Designing a nanobody against Gsr4240

The target is the Gsr4240 protein from Gloeobacter.

Target sequence: MAGVAIFWAPTALEDLAALRANYPASYPEVKSKALSRLEAVLGNLAVFPDMGRPGSIEGTREFAISGTPFVLVYRREPQRLVVLAVRDGRMDPQAQ

Starting nanobody, numbered sequentially rather than by an antibody scheme: EVQLVESGGGLVQTGDSLRLSCAASGSISSFEQLAWFRQAPGKQRELVARVSRDGSTKYADFAKVRFTISRDTAKQTVYLQMSSLRPEDTAVYYCAVLYREDVYWGQGTQVTVSS

Backbone model:
């Protein structure tokens, strides 16, 4: 893999597991495309860690994954990216 | 569409200098970031140098003193000036750019440094 190493915080691993488990079963091809887009975005972020915008939490950056409702939340470190969360943007607290 | 073509690689001796070039089909002033990576035999592709649109740079530790990334917007070209080359610098060198959320890669140019 080109670029910085990707590290997953425990909370982000839980988000990923929930995403894989709770995706609508009636559309497996949509789930597969969403996971592929996530993987592609992580590859791009490893090459250019600054492509996300500054996040709402100090020290974080965010990247909305085109073609999915998901938002990556991550932190840059000198030798790696740390994925902090994978949020479903449709579950934005403001939407409530 | 962005197309990148690297050139300037070759066989050189320890201590030599070499300048790599990466010709871009688009305007490099519109690319958010430009980078050089390298891949040695049996190793992962690793960052050499990266430059953002605002001119800020990041170098790998092995490159900080010996290598310089630059660009020439008139020629639509990104450069990597390498000096004091060592056998461990032997690798295929790749140019990469970030444009509209996508990363584009060149085909690579081989640099071989003999002892």
């Amino acid at each position: 893999m080109a670029g910085v190493a990707i590290f997953w915080a425990p909370t982000a691993l839980e988000d990923l597991a929930a995403l894989r488990a709770n995706y609508p079963a009636s559309y497996p091809e949509v789930k597969s495309k969403a996971l592929s887009r996530l993987e592609a975005v992580l590859g791009n972020l490893a090459v250019f860690p600054d492509m996300g915008r500054p996040g709402s939490i100090e020290g974080t950056r965010e990247f909305a994954i085109s073609g999915t409702p998901f938002v990556l939340v991550y932190r840059r470190e000198p030798q790696r990216l740390v994925v902090l969360a994978v949020r479903d943007g449709r579950m934005d607290p403001q939407a409530q | 569409e962005v197309q990148l073509v690297e050139s300037g690689g070759g066989l050189v001796q320890t201590g030599d200098s070499l300048r790599l070039s990466c010709a871009a089909s688009g305007s490099i002033s519109s690319f958010e970031q430009l980078a050089w990576f390298r891949q040695a035999p049996g190793k992962q592709r690793e960052l050499v140098a990266r430059v953002s649109r605002d001119g800020s740079t990041k170098y790998a530790d092995f490159a900080k003193v010996r290598f310089t990334i630059s660009r020439d917007t008139a020629k639509q070209t990104v450069y990597l000036q390498m000096s004091s080359l060592r056998p461990e610098d032997t690798a295929v060198y790749y140019c990469a750019v970030l444009y509209r959320e996508d990363v584009y890669w060149g085909q690579g140019t081989q640099v071989t440094v003999s002892s």

All structures and binding effects here are computed predictions; none is a measurement.

Problem 1. Binder Glu32 in CDR1 has no steady contact, Ala35 in CDR1 rests against target Phe48, and Leu98 in CDR3 meets target Phe48 and Met51. Label the E32R, A35P, L98R variant as a predicted gain, loss or neutral for binding.

Solution. A large loss. No reliable binding arrangement emerges. Proline may distort the backbone, and arginine may suit the hydrophobic patch poorly, but the effects cannot be separated.

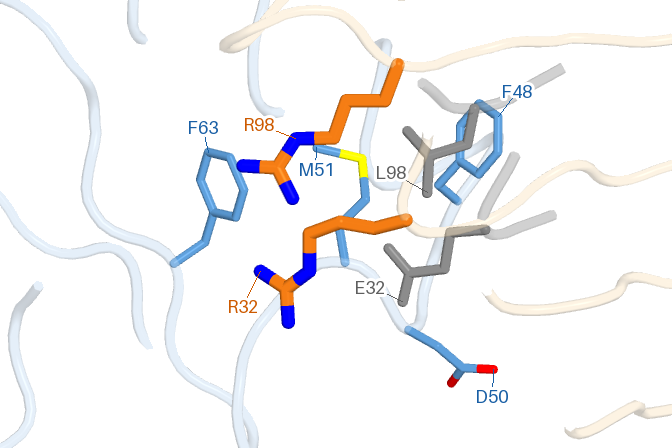
Changes L98R and E32R near target Phe48, Asp50, Met51 and Phe63, with old side chains gray, new ones orange and target residues blue. Throughout, dashed lines are the polar contacts of just the one model drawn; only those that persist from model to model count as bonds in the text.

Problem 2. Binder Glu101 in CDR3 lies against target Phe63 and hydrogen-bonds to target Ser66. Leu98 covers target Phe48 and Met51, while Glu32 and CDR2's Ser56 lack steady contacts. True or false: relative to the starting design, E32G, S56K, L98G and E101Q would favor predicted binding.

Solution. True, and all four are carried forward. Gln101 lies against target Phe63 and Ser66, hydrogen-bonds to the target's Ala64 backbone, and uses its own backbone to bond to target Asn44. Gly98 only grazes the hydrophobic patch, and Gly32 and Lys56 make no steady contact. Unlike glutamate, glutamine can donate a side-chain hydrogen bond, which may help, though this candidate does not isolate it.

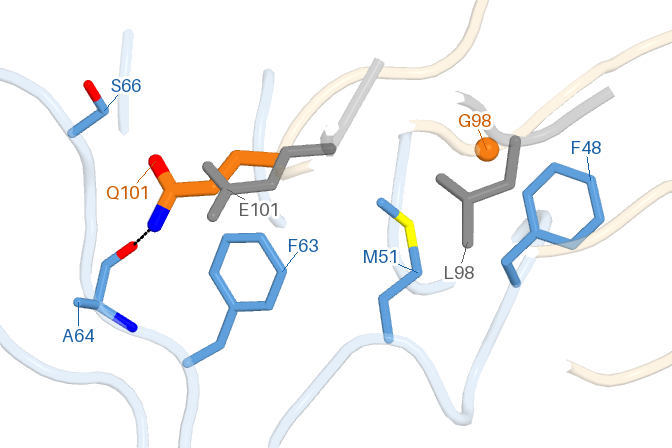
Changes E101Q and L98G with target Phe48, Met51, Phe63, Ala64 and Ser66.

Problem 3. Binder Gln101 reaches target Asn44, Phe63, Ala64 and Ser66. Is predicted binding improved by Q101I?

Solution. It appears not; it worsens. Ile101 keeps the backbone bond to target Asn44 and the contact with Phe63, but loses Ala64 and Ser66. The site apparently rewards a polar tip as well as packing.

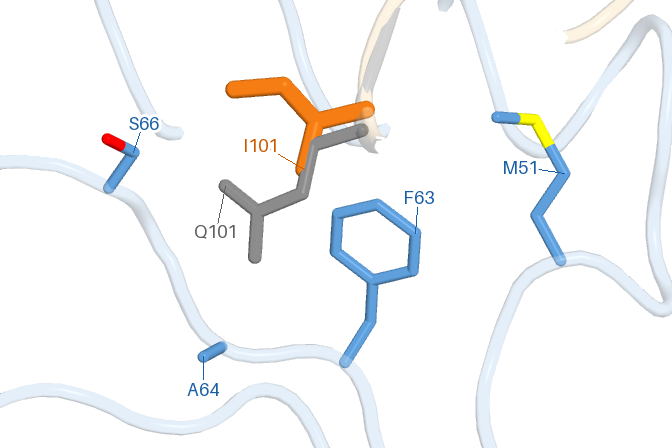
Change Q101I with target Met51, Phe63, Ala64 and Ser66.

Problem 4. Binder Ala35 touches target Phe48. In CDR2, Arg50 also touches it and sits near the like charge of target Arg76, while Ser52 hydrogen-bonds to target Asp50. Is the A35K, R50E, S52E variant a predicted gain, loss or neutral?

Solution. Roughly neutral, and it is not kept. Lys35 lies along target Phe48 and bonds to the Val47 backbone. Glu50 has no steady contact, and Glu52 puts a negative charge beside target Asp50. The new bond and the removal of one repulsion may offset the lost contacts and the new repulsion.

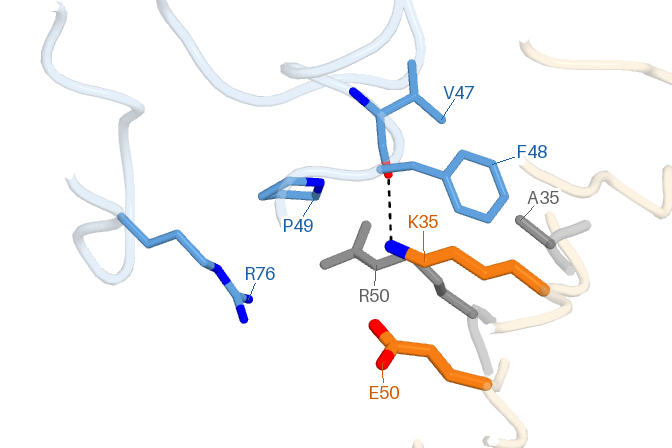
Changes A35K and R50E with target Val47, Phe48, Pro49 and Arg76.

Problem 5. In the binder's CDR3, Val97 brushes target Phe48, Arg100 brushes target Met51, and Gln101 bonds to target Asn44 and Ala64. True or false: V97E, R100Y and Q101G would favor predicted binding.

Solution. False; they would strongly disfavor it. The model finds no dependable placement for the binder. Removing the glutamine side chain is a plausible cause, given Q101I, although the other changes may contribute.

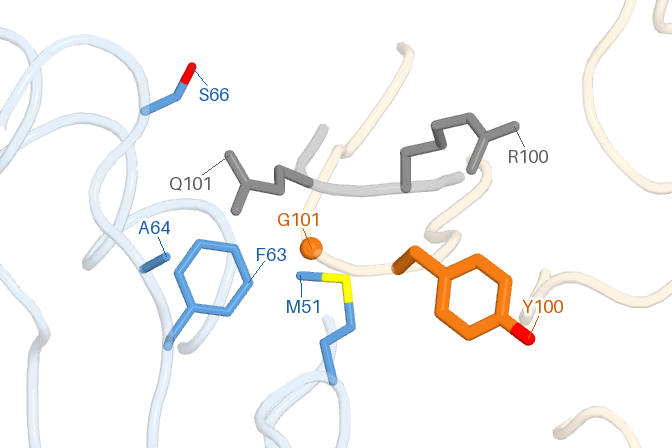
Changes Q101G and R100Y with target Met51, Phe63, Ala64 and Ser66.

Problem 6. In the binder's CDR1, Ser30 has no steady contact, Gln33 lies against target Phe48 and Asp50, and Ala35 meets target Phe48. Do S30G, Q33N and A35G improve predicted binding?

Solution. It appears so, and this becomes the best design so far. Asn33 keeps both contacts, Gly35 only skims target Phe48, and Gly30 stays uninvolved. Binder Ser52 settles against target Asp50, framework Gln44 bonds to the target's Met1 backbone, and binder Arg50 no longer lies close to target Arg76. Shorter side chains may let the binder seat better around Phe48, but the credit belongs to the set.

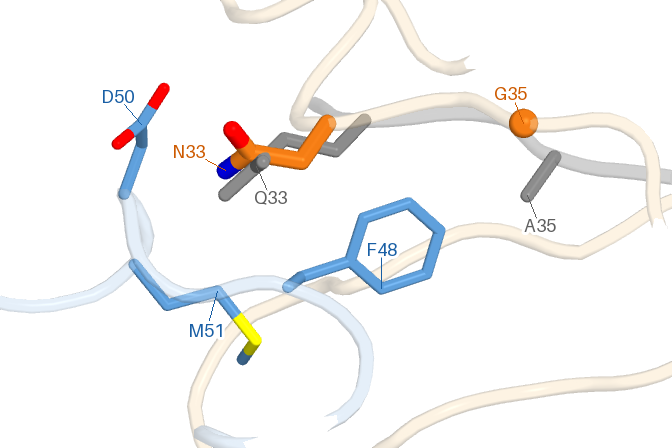
Changes Q33N and A35G with target Phe48, Asp50 and Met51.

Problem 7. Binder Leu34 and Gly35 lightly touch target Phe48, and Arg100 lightly touches target Met51 and Phe63. Label L34M, G35F and R100H together as a predicted gain, loss or neutral.

Solution. A large loss, with no trustworthy model of the complex. A rigid ring at position 35 may take up space that target Phe48 needs, whereas the flexible lysine tried earlier could bend aside.

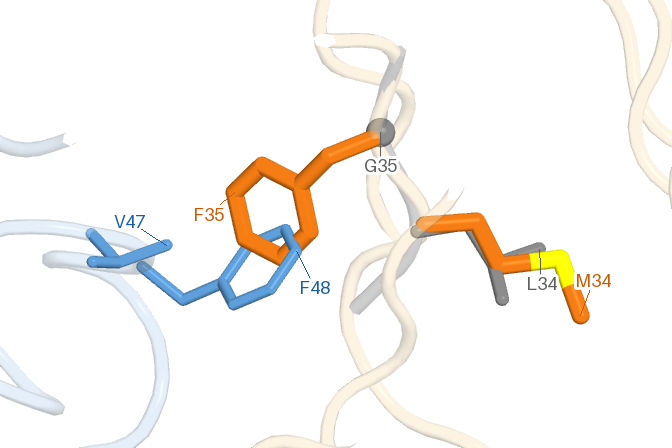
Changes G35F and L34M, overlaid on the earlier design's pose, with target Val47 and Phe48.

Problem 8. Binder Leu34 grazes target Phe48, Gly98 grazes target Phe48 and Met51, and Tyr99 grazes target Met51. True or false: L34G, G98E and Y99L would favor predicted binding.

Solution. False; they would disfavor it greatly. Glu98 presses on target Phe48 and Met51, Gly34 remains marginal, and Leu99 loses steady contact. Binder Ser52 lets go of target Asp50, and binder Gln44 loses its bond to Met1. Placing a charge against hydrophobic groups is probably costly, and glycine at 34 may loosen the fold.

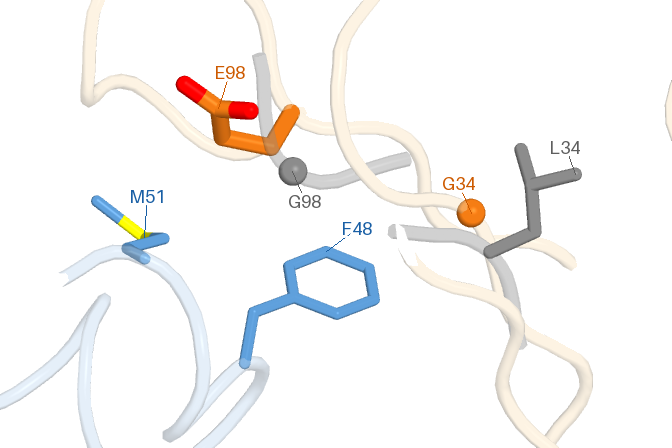
Changes G98E and L34G with target Phe48 and Met51.

Problem 9. Binder Asn33 rests on target Phe48 and Asp50. Tyr99 and Arg100 just reach target Met51, with Arg100 also brushing Phe63. Is predicted binding improved by N33Q, Y99L and R100G?

Solution. It appears not; it worsens sharply. Gln33 adds a bond to the target's Asp50 backbone, and Leu99 and Gly100 keep the faint contacts. Binder Phe37 stops packing against target Ala2, and Ser52 against target Asp50. These small shifts do not readily explain so large a decline.

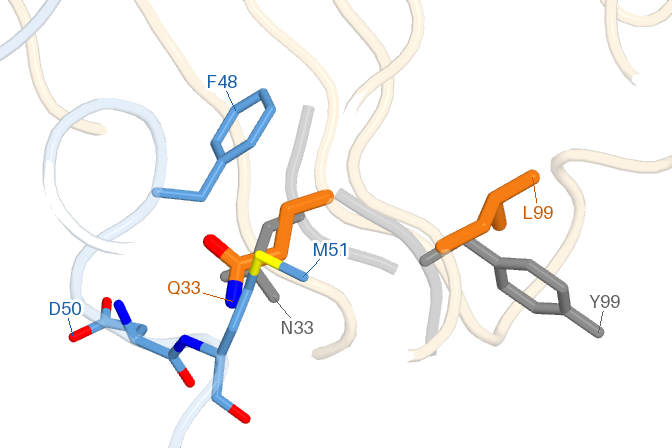
Changes N33Q and Y99L with target Phe48, Asp50 and Met51.

Problem 10. Binder Asn33 meets target Phe48 and Asp50, Leu34 skims target Phe48, and Gly98 skims target Phe48 and Met51. Is the N33Q, L34N, G98D variant a predicted gain, loss or neutral?

Solution. A large loss. Asp98 sits against target Phe48 and Met51, Gln33 retains only Phe48, and Asn34 loses touch. Binder Asp102 gains a salt bridge to target Arg37, but contacts elsewhere with target Met1, Ala2 and Asp50 disappear. An acid on the hydrophobic patch is again a likely liability.

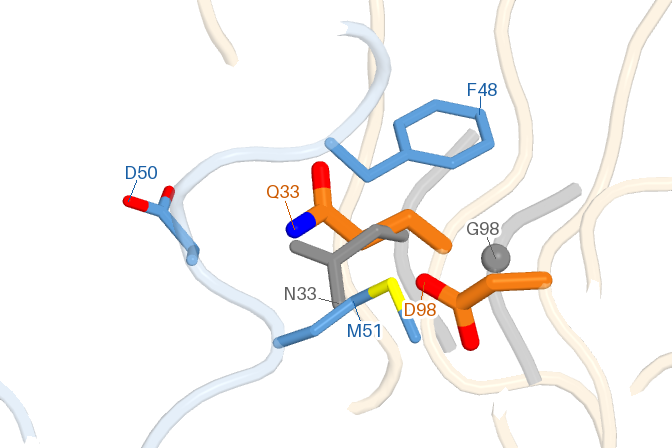
Changes N33Q and G98D with target Phe48, Asp50 and Met51.

Problem 11. Binder Phe31 in CDR1 has no steady contact with the target. True or false: F31V would favor predicted binding.

Solution. False; binding would be essentially unaffected, and Phe31 stays. Valine makes no steady contact either, so the interface probably depends little on this side chain.

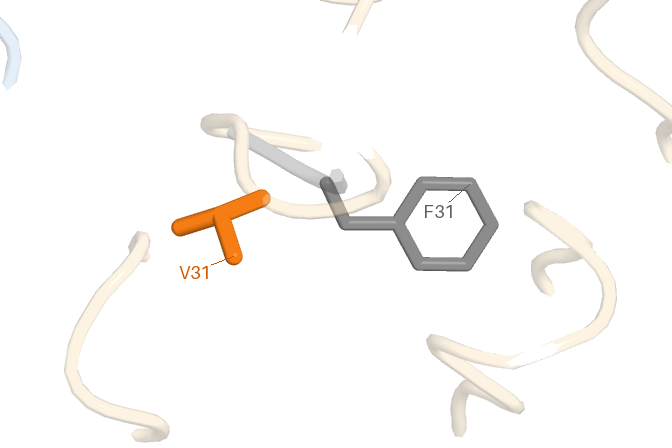
Change F31V, with no target residue close enough to be drawn.

Problem 12. Binder Ala96 in CDR3 sits against target Phe48, which Leu34 and Val97 only brush. Do L34K, A96I and V97L improve predicted binding?

Solution. It appears not; it becomes much worse. The new residues keep similar contacts, but framework Gln44 and Arg45 lose their hold on target Met1 and Ala2. Isoleucine may crowd Phe48, or lysine may disturb the binder's core, into which position 34 usually points.

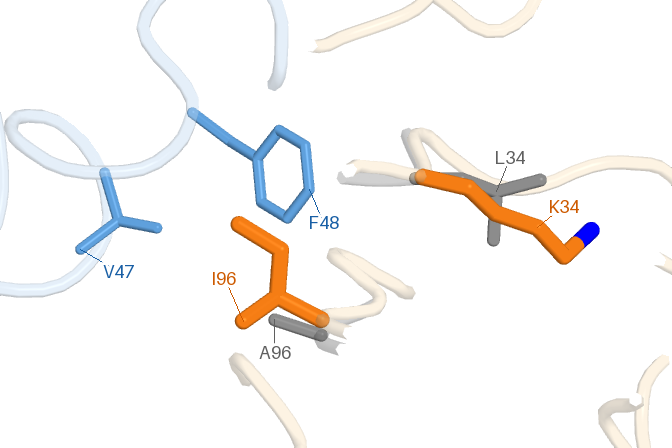
Changes A96I and L34K with target Val47 and Phe48.

Problem 13. Binder Arg50 lies across target Phe48 and Pro49. Arg100 grazes target Met51 and Phe63, and Asp102 grazes target Asn44 and Met51. Label the R50T, R100M, D102Q variant as a predicted gain, loss or neutral.

Solution. A large loss. Thr50 no longer reaches target Pro49, Met100 has no steady contact, and Gln102 remains peripheral. Hydrogen bonds from binder Ser52 to target Asp50 and from Gln101 to target Arg37 vanish. Arginine's reach at 50 may matter, but the neutral candidate containing R50E argues against blaming that position alone.

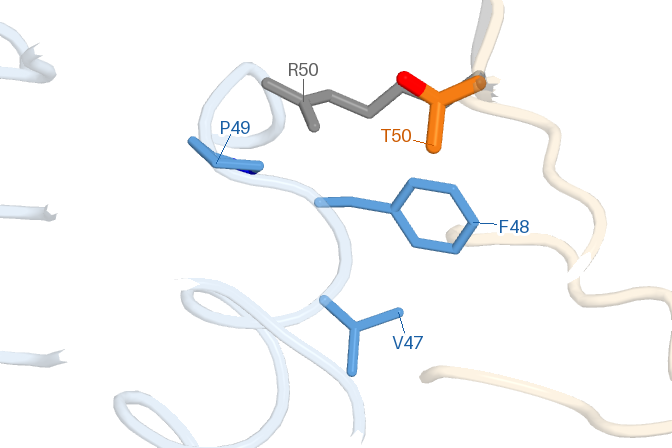
Change R50T with target Val47, Phe48 and Pro49.

Problem 14. Binder Leu34 has only a glancing contact with target Phe48. True or false: L34Y would favor predicted binding.

Solution. True, and it is carried forward. Tyr34 is just as marginal a contact, while binder Gln44 loses its bond to target Met1 and Val103 its packing on target Val47. The contacts do not explain the gain; the ring might support the binder's loops from within.

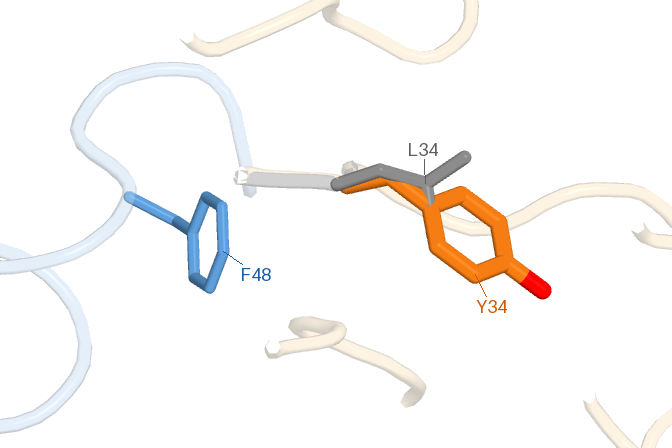
Change L34Y with target Phe48.

Problem 15. Binder Asn33 touches target Phe48, Gly98 skims target Phe48 and Met51, and Gln101 bonds to target Arg37, Asn44, Ala64 and Ser66. Is predicted binding improved by N33Y, G98W and Q101V?

Solution. It appears not; it deteriorates badly, leaving no credible docking arrangement. The large rings may crowd target Phe48, and valine cannot supply glutamine's side-chain hydrogen bonds.

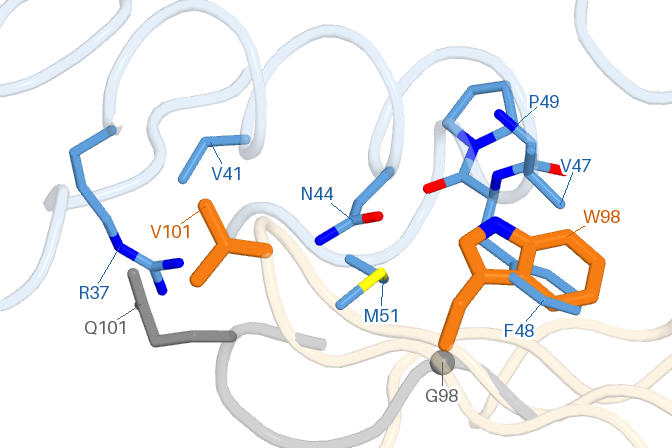
Changes Q101V and G98W, overlaid on the earlier design's pose, with target Arg37, Val41, Asn44, Val47, Phe48, Pro49 and Met51.

Problem 16. Binder Lys56 sits near the like charge of target Arg76. Val97 brushes target Phe48, Tyr99 brushes target Met51, and Asp102 brushes target Arg37, Asn44 and Met51. Is the K56Y, V97E, Y99F, D102T variant a predicted gain, loss or neutral?

Solution. A loss. Tyr56 removes the repulsion without making a steady contact, Glu97 and Phe99 stay peripheral, and binder Val103 regains target Val47. However, Thr102 no longer reaches target Arg37, and Gln101 loses its bond to it. The acid at 102 may have helped hold that arginine in place.

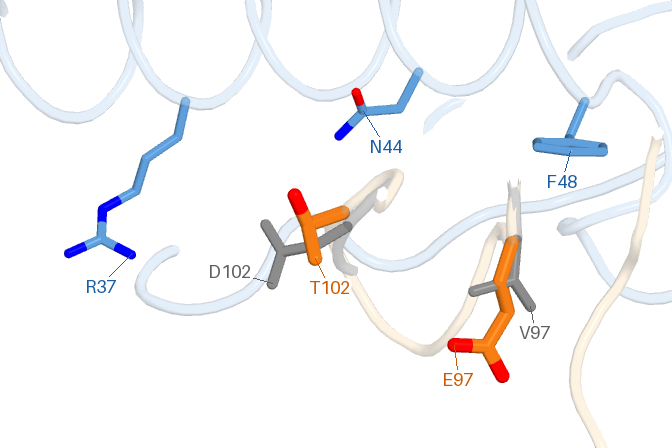
Changes D102T and V97E with target Arg37, Asn44 and Phe48.

Problem 17. Binder Asn33 and Arg50 rest against target Phe48, with Arg50 also meeting Pro49, while Gly35 and Val97 only graze Phe48. True or false: N33D, G35Y, R50H and V97T would favor predicted binding.

Solution. False; they would strongly disfavor it. No convincing complex is predicted. As with G35F, a ring at 35 may obstruct target Phe48, though neither change is tested alone.

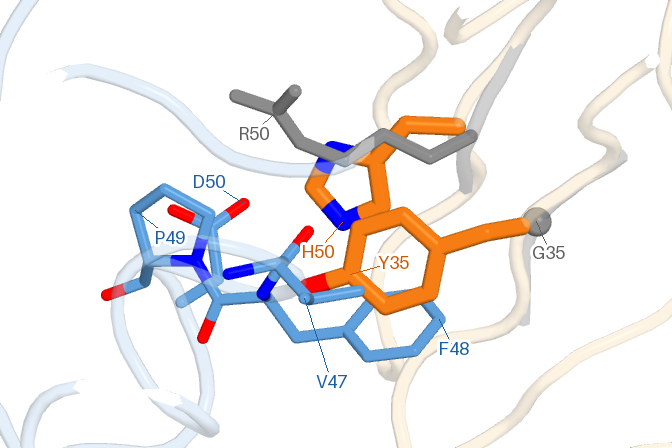
Changes G35Y and R50H, overlaid on the earlier design's pose, with target Val47, Phe48, Pro49 and Asp50.

The best design overall is the candidate from Problem 14, carrying S30G, E32G, Q33N, L34Y, A35G, S56K, L98G and E101Q. It is predicted to bind far better than the starting design, and its interface is modelled with confidence.

Final sequence: EVQLVESGGGLVQTGDSLRLSCAASGSISGFGNYGWFRQAPGKQRELVARVSRDGKTKYADFAKVRFTISRDTAKQTVYLQMSSLRPEDTAVYYCAVGYRQDVYWGQGTQVTVSS

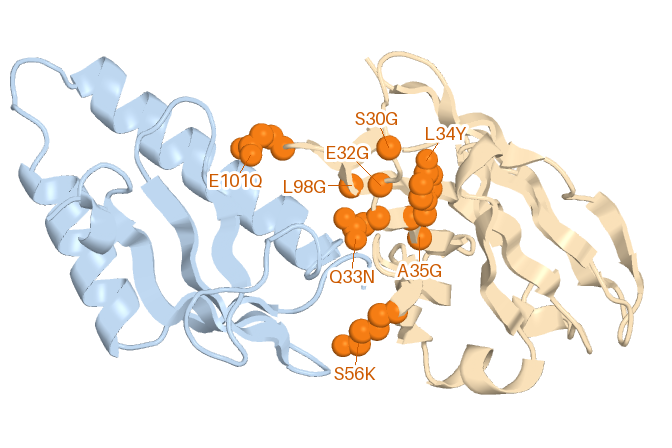
The whole final complex, with the target pale blue, the binder pale orange and side chains that differ from the start shown as orange spheres.

The predictions favor a binder that leaves room for target Phe48 and surrounds it with Asn33, Phe37, Arg50, Ala96 and Val103. Glycines at 35 and 98 accompany the gains, and tyrosine is preferred to leucine at 34. In the binder's framework, hydrophobic Phe37 and Trp105 cover target Val47, and Arg45 pairs backbone to backbone with target Ala2. A small, uncharged Ser52 fits beside target Asp50.

The clearest side-chain preference is for glutamine at binder position 101, which lies on target Phe63 and hydrogen-bonds to Arg37, Ala64 and Ser66 while its backbone bonds to Asn44. The predictions disfavor a nonpolar replacement there. On the weaker evidence of combined changes, they also disfavor rings at 35, charged or very bulky residues at 98, added bulk at 96, and giving up Arg100 or Asp102.